The target was the Tetratrico peptide repeat group 5 domain-containing protein from Micrococcales.

Target sequence: MSEHDEWQAKIDAFWAEFDDSDADGCLRRMRALVAKRPAGDPEALAEWGGVHDSLGLEAEAVGPYRAALAAGLAPERAHQVTIQLASTLRNLGRTDEALELLDALDAPELA

Starting nanobody, numbered sequentially rather than by an antibody scheme: QVQLQESGGGLVQAGGSLRLSCAASGRTSRILTMGWFRQAPGKEREFVAAINVRKGTTYDADSVKGRFAISRDNAKNTVYLQMNSLKPEDTAVYYCAALGPDKGPDNAFDYYYWGQGTQVTVSS

Co-folded model of the target and the binder:
Amino acid sequence: MSEHDEWQAKIDAFWAEFDDSDADGCLRRMRALVAKRPAGDPEALAEWGGVHDSLGLEAEAVGPYRAALAAGLAPERAHQVTIQLASTLRNLGRTDEALELLDALDAPELA
Amino acid sequence: QVQLQESGGGLVQAGGSLRLSCAASGRTSRILTMGWFRQAPGKEREFVAAINVRKGTTYDADSVKGRFAISRDNAKNTVYLQMNSLKPEDTAVYYCAALGPDKGPDNAFDYYYWGQGTQVTVSS
Repeated sequence: MSEHDEWQAKIDAFWAEFDDSDADGCLRRMRALVAKRPAGDPEALAEWGGVHDSLGLEAEAVGPYRAALAAGLAPERAHQVTIQLASTLRNLGRTDEALELLDALDAPELA
Repeated sequence: QVQLQESGGGLVQAGGSLRLSCAASGRTSRILTMGWFRQAPGKEREFVAAINVRKGTTYDADSVKGRFAISRDNAKNTVYLQMNSLKPEDTAVYYCAALGPDKGPDNAFDYYYWGQGTQVTVSS
């Protein structure tokens, strides 16, 4: 099992045990996991955005999500993160930005 | 990658019951919410019911409240939609869907994973 696969297994365990009643604990555990990846790792950035988002810290999720997309996620993950970011932006009242992201999903790179 | 597989659709007389199942497979750890949407011909996809798979909290559309109940079996990664007192207007393709963040479950655009759908037809 590669180092990446081991990291992904720990991420999977984090989500399997996710409990939003302890936000500080969730952030602490995810910070430790993210710290194991190289700086700027797009998958780690996506997880950092995701944990904030899942805790209702939507404004804090936007930066990490955008950084993950800019750093280059695999196509399936990029699609997921784009939908999650668009939903977050809509909830923050940033509807034009959300529409711009959703328009980009019609790009033919998935064909 | 997550795959969702619906089953349990079919033809039933008005007043009857059906139970739909949706089994999730693959990397399901990120799934925090599973739900059901339906689409009748010529209509937009409509929210039916959803469940937070960690807390067990359920959400129902007003049009089905009191008649449909969503439930889950965590050991099987499966959710169920019990549909009682069925009406002809419940006729639709029913889709299972799943999402990660728990962001209020009733907006189809927030769901990333979708099943292929199962037909429910309620005859009068």

Every structure and outcome here came from computation, and none was measured.

## Design 1: S29N, R30D, D110Y

Together, S29N, R30D and D110Y made the nanobody far less likely to bind, by the model. In CDR1, Ser29 had hydrogen-bonded to target Asp12 and Arg30 had formed a salt bridge with target Glu47, while Asp110 in CDR3 had paired with target Arg90. The variant could not be placed reliably. Losing both charge pairs was a plausible cause, but no one substitution could be blamed.

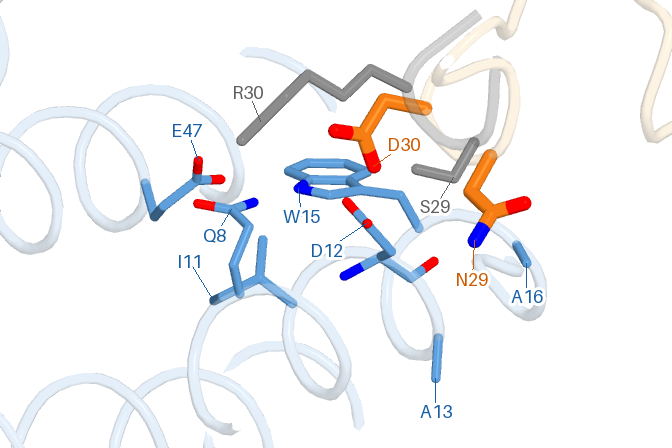
R30D and S29N overlaid on the earlier pose near target Asp12, Trp15 and Glu47, with old side chains gray, new ones orange and target residues blue. Here and below, any dashes link polar atoms that lie close in one sampled model; only those that persist from model to model count as bonds in the text.

## Design 2: N107G

N107G left the modelled interaction about as strong as before. This CDR3 position only grazed target Arg90 as either asparagine or glycine, suggesting that the amide contributed little. The starting nanobody remained the running best.

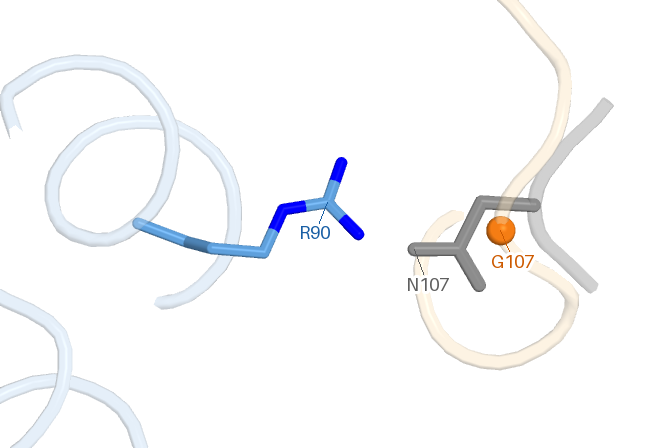
N107G beside target Arg90.

## Design 3: D110E

D110E was expected neither to help nor to hurt, and was not kept. Though longer by a methylene group, glutamate preserved the hydrogen bond to target Ser87 and the salt bridge with target Arg90. Either acid apparently suited this site.

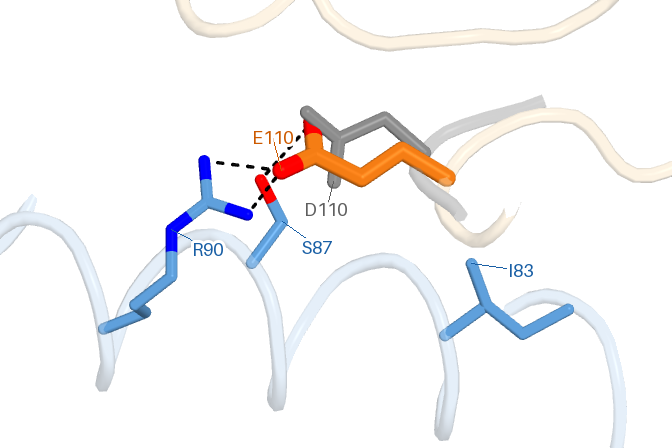
D110E with target Ile83, Ser87 and Arg90.

## Design 4: L32Q

With L32Q, predicted stability hardly changed, and leucine stayed. This CDR1 residue had rested against target Phe18, whereas the polar glutamine only brushed the target's Trp15, Phe18 and Ser54. The leucine contact therefore seemed dispensable.

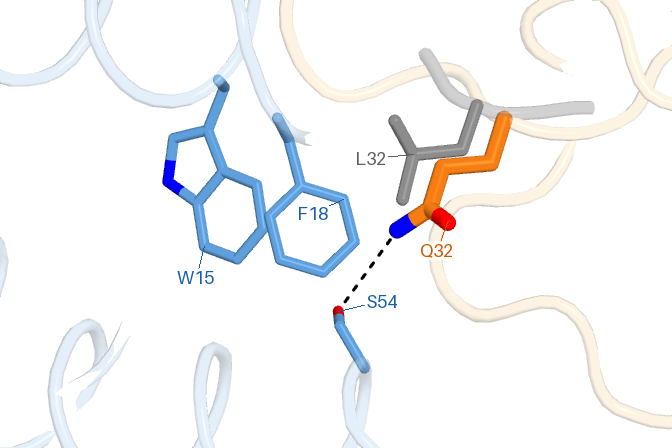
L32Q near target Trp15, Phe18 and Ser54.

## Design 5: L32S, R54I, K103G

The combination of L32S, R54I and K103G was predicted to destabilize the complex severely. Besides shrinking residue 32, it removed the CDR2 arginine that hydrogen-bonded to the backbone of target Trp15 and Ala16, and the CDR3 lysine that paired with target Asp53. Isoleucine and glycine lack side chains capable of those bonds, but no trustworthy structure emerged, and the three effects could not be separated.

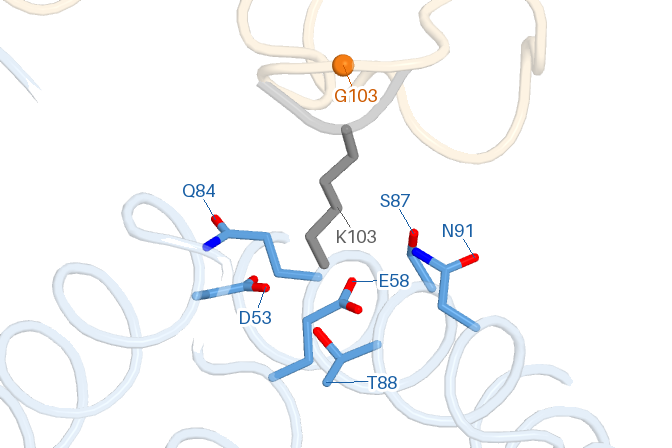
K103G overlaid on the earlier pose near target Asp53, Gln84, Ser87 and Thr88.

## Design 6: S29L, R54L, Y113K

The modelled interaction got far weaker with S29L, R54L and Y113K. Each original residue had hydrogen-bonded to the target: Ser29 to its Asp12, Arg54 to its backbone, and Tyr113 of CDR3 to its Gln80. Leucine side chains cannot make such bonds, which may have contributed, though the variant's placement was too uncertain to tell.

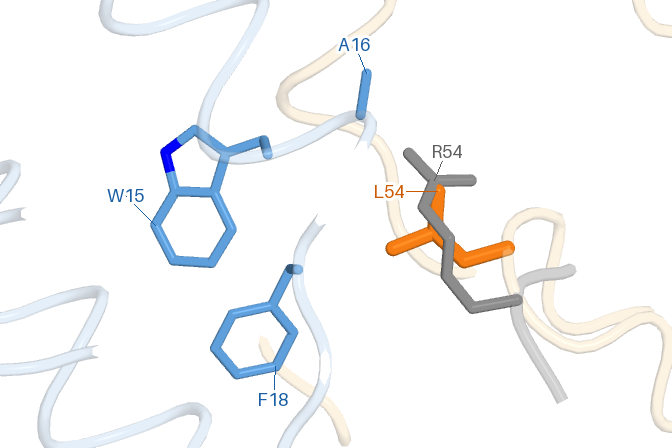
R54L near target Trp15, Ala16 and Phe18.

## Design 7: R27L

R27L alone was expected to hurt greatly. Arg27 in CDR1 had lain against target Gln8 and formed a salt bridge with target Asp12. With leucine, the model found no dependable arrangement of the complex, suggesting that hydrophobic bulk could not replace the long, charged side chain.

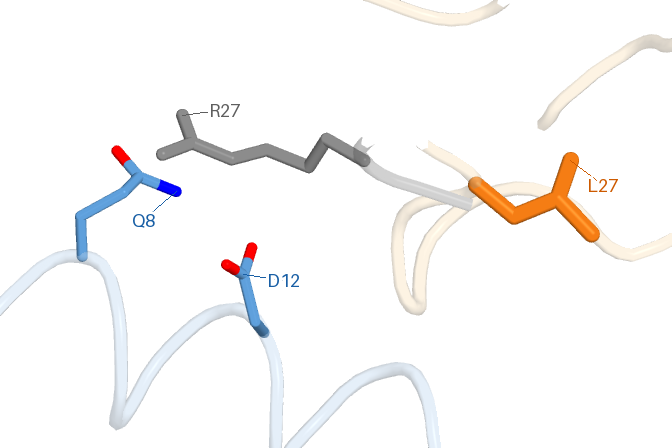
R27L overlaid on the earlier pose beside target Gln8 and Asp12.

## Design 8: R27G

By the model, R27G made binding less likely. Glycine kept no lasting contact with the target, again pointing to the lost salt bridge. The contacts did not explain why it cost less than leucine. The starting nanobody was still the running best.

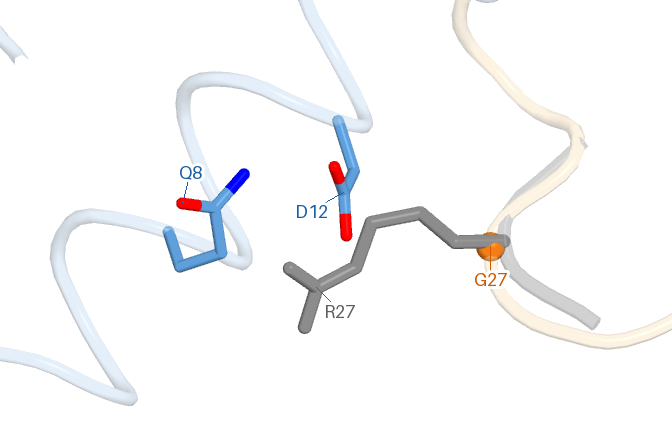
R27G beside target Gln8 and Asp12.

## Design 9: L32M

L32M was predicted to stabilize the complex, and this design became the running best. Where leucine had packed against target Phe18, methionine reached target Trp15 as well. Its flexible, sulfur-containing side chain may have fitted these aromatic rings better.

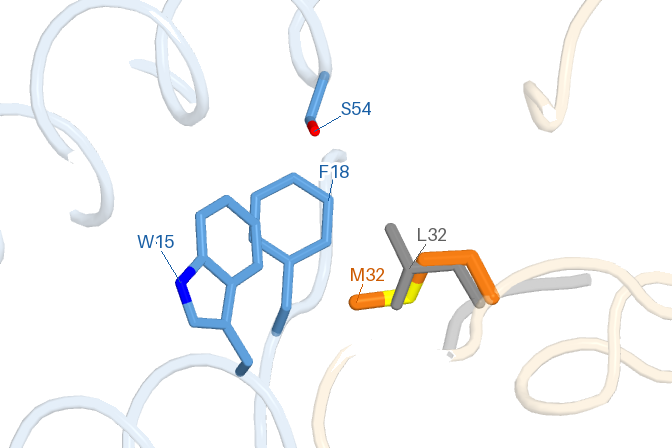
L32M with target Trp15, Phe18 and Ser54.

## Design 10: F109L

Adding F109L strengthened the modelled interaction, and it was carried forward with L32M. Phe109 in CDR3 had only skimmed target Ile83 and Arg90, while leucine settled against that arginine. The smaller side chain perhaps fitted more easily along arginine's hydrocarbon stem.

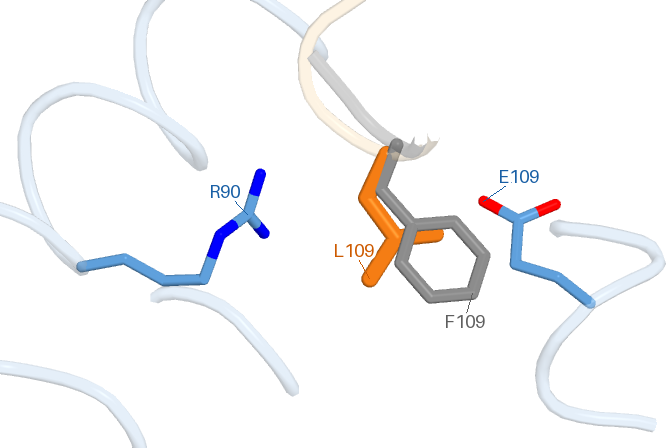
F109L near target Arg90 and Glu109.

## Design 11: R54K, P101A, K103H

With R54K, P101A and K103H, the nanobody was about as likely to bind, by the model, so the running best stood. Lys54 kept the hydrogen bond to the backbone of target Trp15. In CDR3, Ala101 gave up proline's packing against target Asp53 and Gln84. His103 lost lysine's salt bridges to target Asp53 and Glu58, but hydrogen-bonded to target Asp53 and Ser87. Gains and losses may have cancelled.

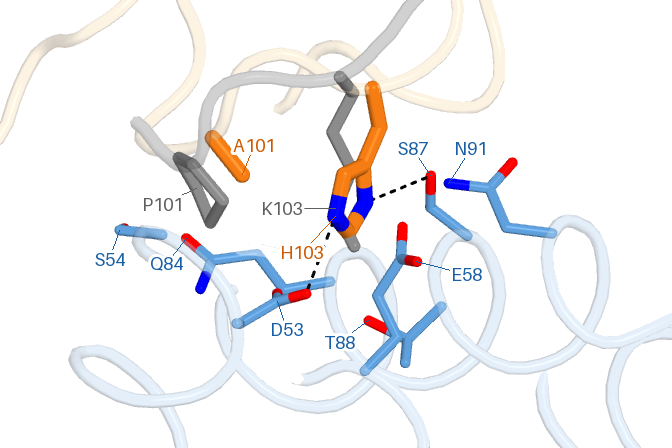
K103H and P101A among target Asp53, Glu58, Gln84 and Ser87.

## Design 12: R54K, D102Y, K103H

As a group, R54K, D102Y and K103H were expected to help, and all three joined the running best. Asp102 in CDR3 had made no consistent contact, whereas tyrosine packed against target Asp53, Ser54 and Gln84. His103 hydrogen-bonded to the backbone of target Asp53 and leaned on target Glu58, while Lys54 preserved its backbone bond. Trading a negative charge for an aromatic ring plausibly suited this acidic patch, but D102Y was not tested alone.

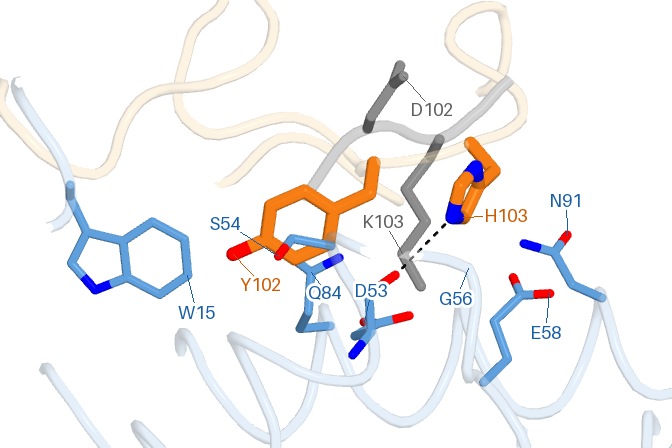
K103H and D102Y among target Asp53, Ser54, Glu58 and Gln84.

## Design 13: P101I

P101I weakened the modelled interaction. In the running best, proline touched target Gln84 and Ser87 only lightly, while isoleucine packed against target Gly50, Asp53, Ser54 and Gln84. However, the binder's Leu99 lost its packing with target Gln80, as did Tyr102 with target Asp53. Proline's ring restricts the backbone, and the resulting loop shape may have mattered more than added contact.

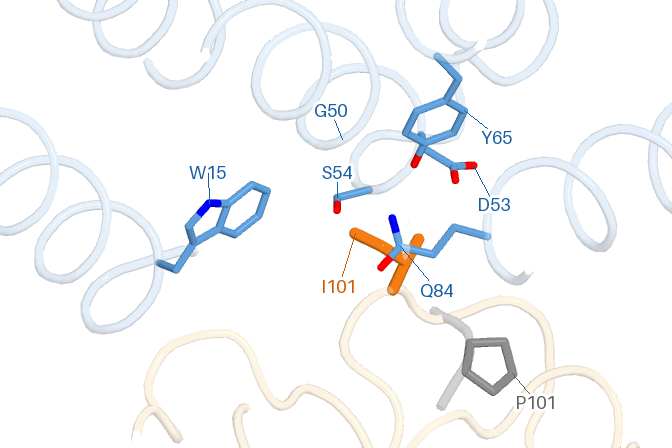
P101I near target Gly50, Asp53, Ser54 and Gln84, with the old binder overlaid on the new pose.

## Design 14: R27Y

R27Y was predicted to destabilize the complex. Tyrosine scarcely reached target Asp12, and the binder's Ser29 also lost its hydrogen bond to that residue. Like leucine and glycine, tyrosine lacks a positive charge, which reinforced the case for the salt bridge.

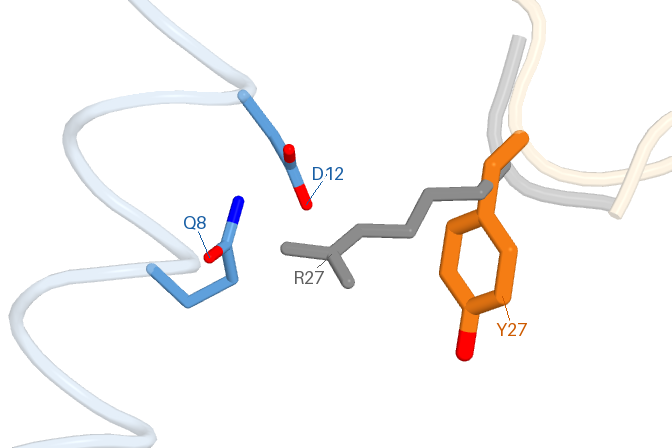
R27Y beside target Gln8 and Asp12.

## Design 15: P101A

On its own, P101A was expected to hurt. Alanine made only glancing contact with target Asp53, Ser54 and Gln84, and the binder's Leu99 again lost its packing with target Gln80. Since both a small and a bulky replacement fared worse in this background, proline's rigidity seemed the likelier explanation than its size.

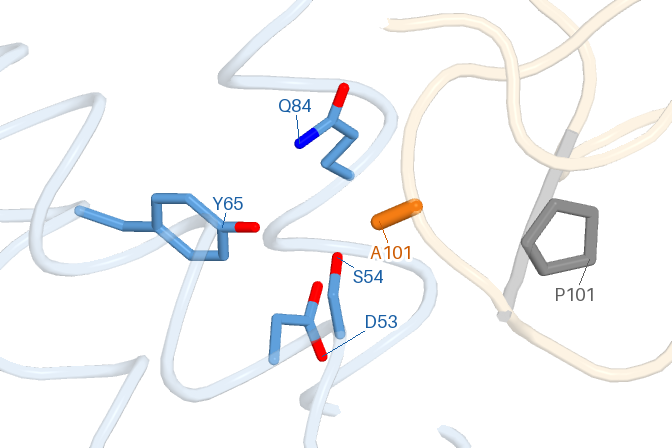
P101A near target Asp53, Ser54 and Gln84, with the old binder overlaid on the new pose.

## Design 16: M32L

The reversion M32L made little difference to predicted stability, so methionine stayed. Leucine lay against target Trp15, where methionine had met target Phe18, and the binder's Tyr102 shifted to contact target Phe18 and Asp20. Methionine's earlier advantage apparently depended on the surrounding sequence.

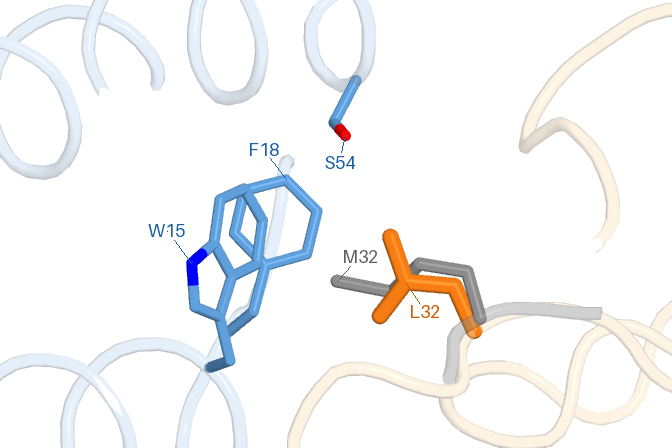
M32L with target Trp15, Phe18 and Ser54.

## Design 17: N107D

N107D left the nanobody less likely to bind, by the model. Aspartate, like asparagine, merely brushed target Arg90 and formed no salt bridge. Elsewhere, packing was lost between Lys55 and target Asp20, and between Tyr102 and target Gln84. Since glycine had been tolerated, extra negative charge facing an acidic target may have been responsible, though the local contacts did not show this.

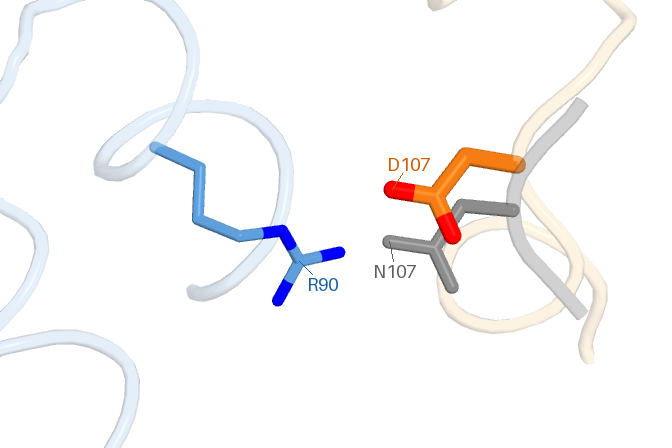
N107D beside target Arg90.

## What the predictions favored

The overall best was design 12, carrying L32M, R54K, D102Y, K103H and F109L. Its modelled interaction was far stronger than the starting nanobody's, and its interface was predicted with confidence.

Final sequence: QVQLQESGGGLVQAGGSLRLSCAASGRTSRIMTMGWFRQAPGKEREFVAAINVKKGTTYDADSVKGRFAISRDNAKNTVYLQMNSLKPEDTAVYYCAALGPYHGPDNALDYYYWGQGTQVTVSS

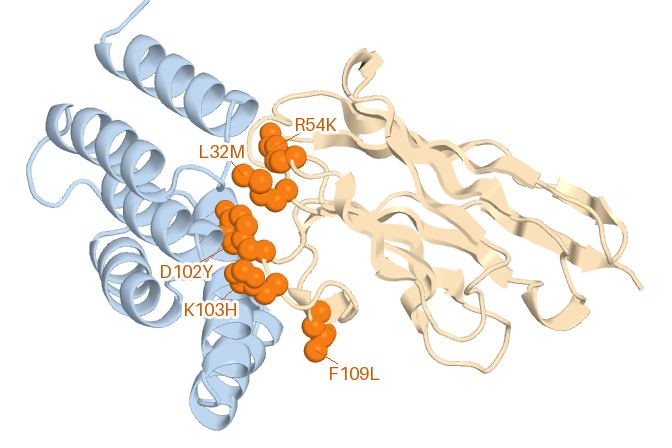
The whole final complex, with the target pale blue, the binder pale orange and side chains that differ from the start as orange spheres.

The predictions favored a binder that complemented the target's charges. Arg27 paired with target Asp12 had the clearest support. Arg30 and Lys55 paired with target Glu47 and Asp20, though neither was tested alone, and either acid at binder position 110 served target Ser87 and Arg90. Hydrogen bonds came from Ser29, His103, Tyr113 and a lysine or arginine at 54.

For packing, they favored methionine or leucine at binder position 32 beside the target's aromatic rings, although glutamine was tolerated. In CDR3 they preferred proline at 101, leucine over phenylalanine at 109, and Tyr102 in the company of His103 and CDR2's Lys54. The binder's Tyr112, never varied, lay against target His79, Gln80 and Ile83.

The predictions argued against removing the charge at binder position 27, replacing Pro101 next to Tyr102, placing aspartate at 107, or stripping several polar contacts at once.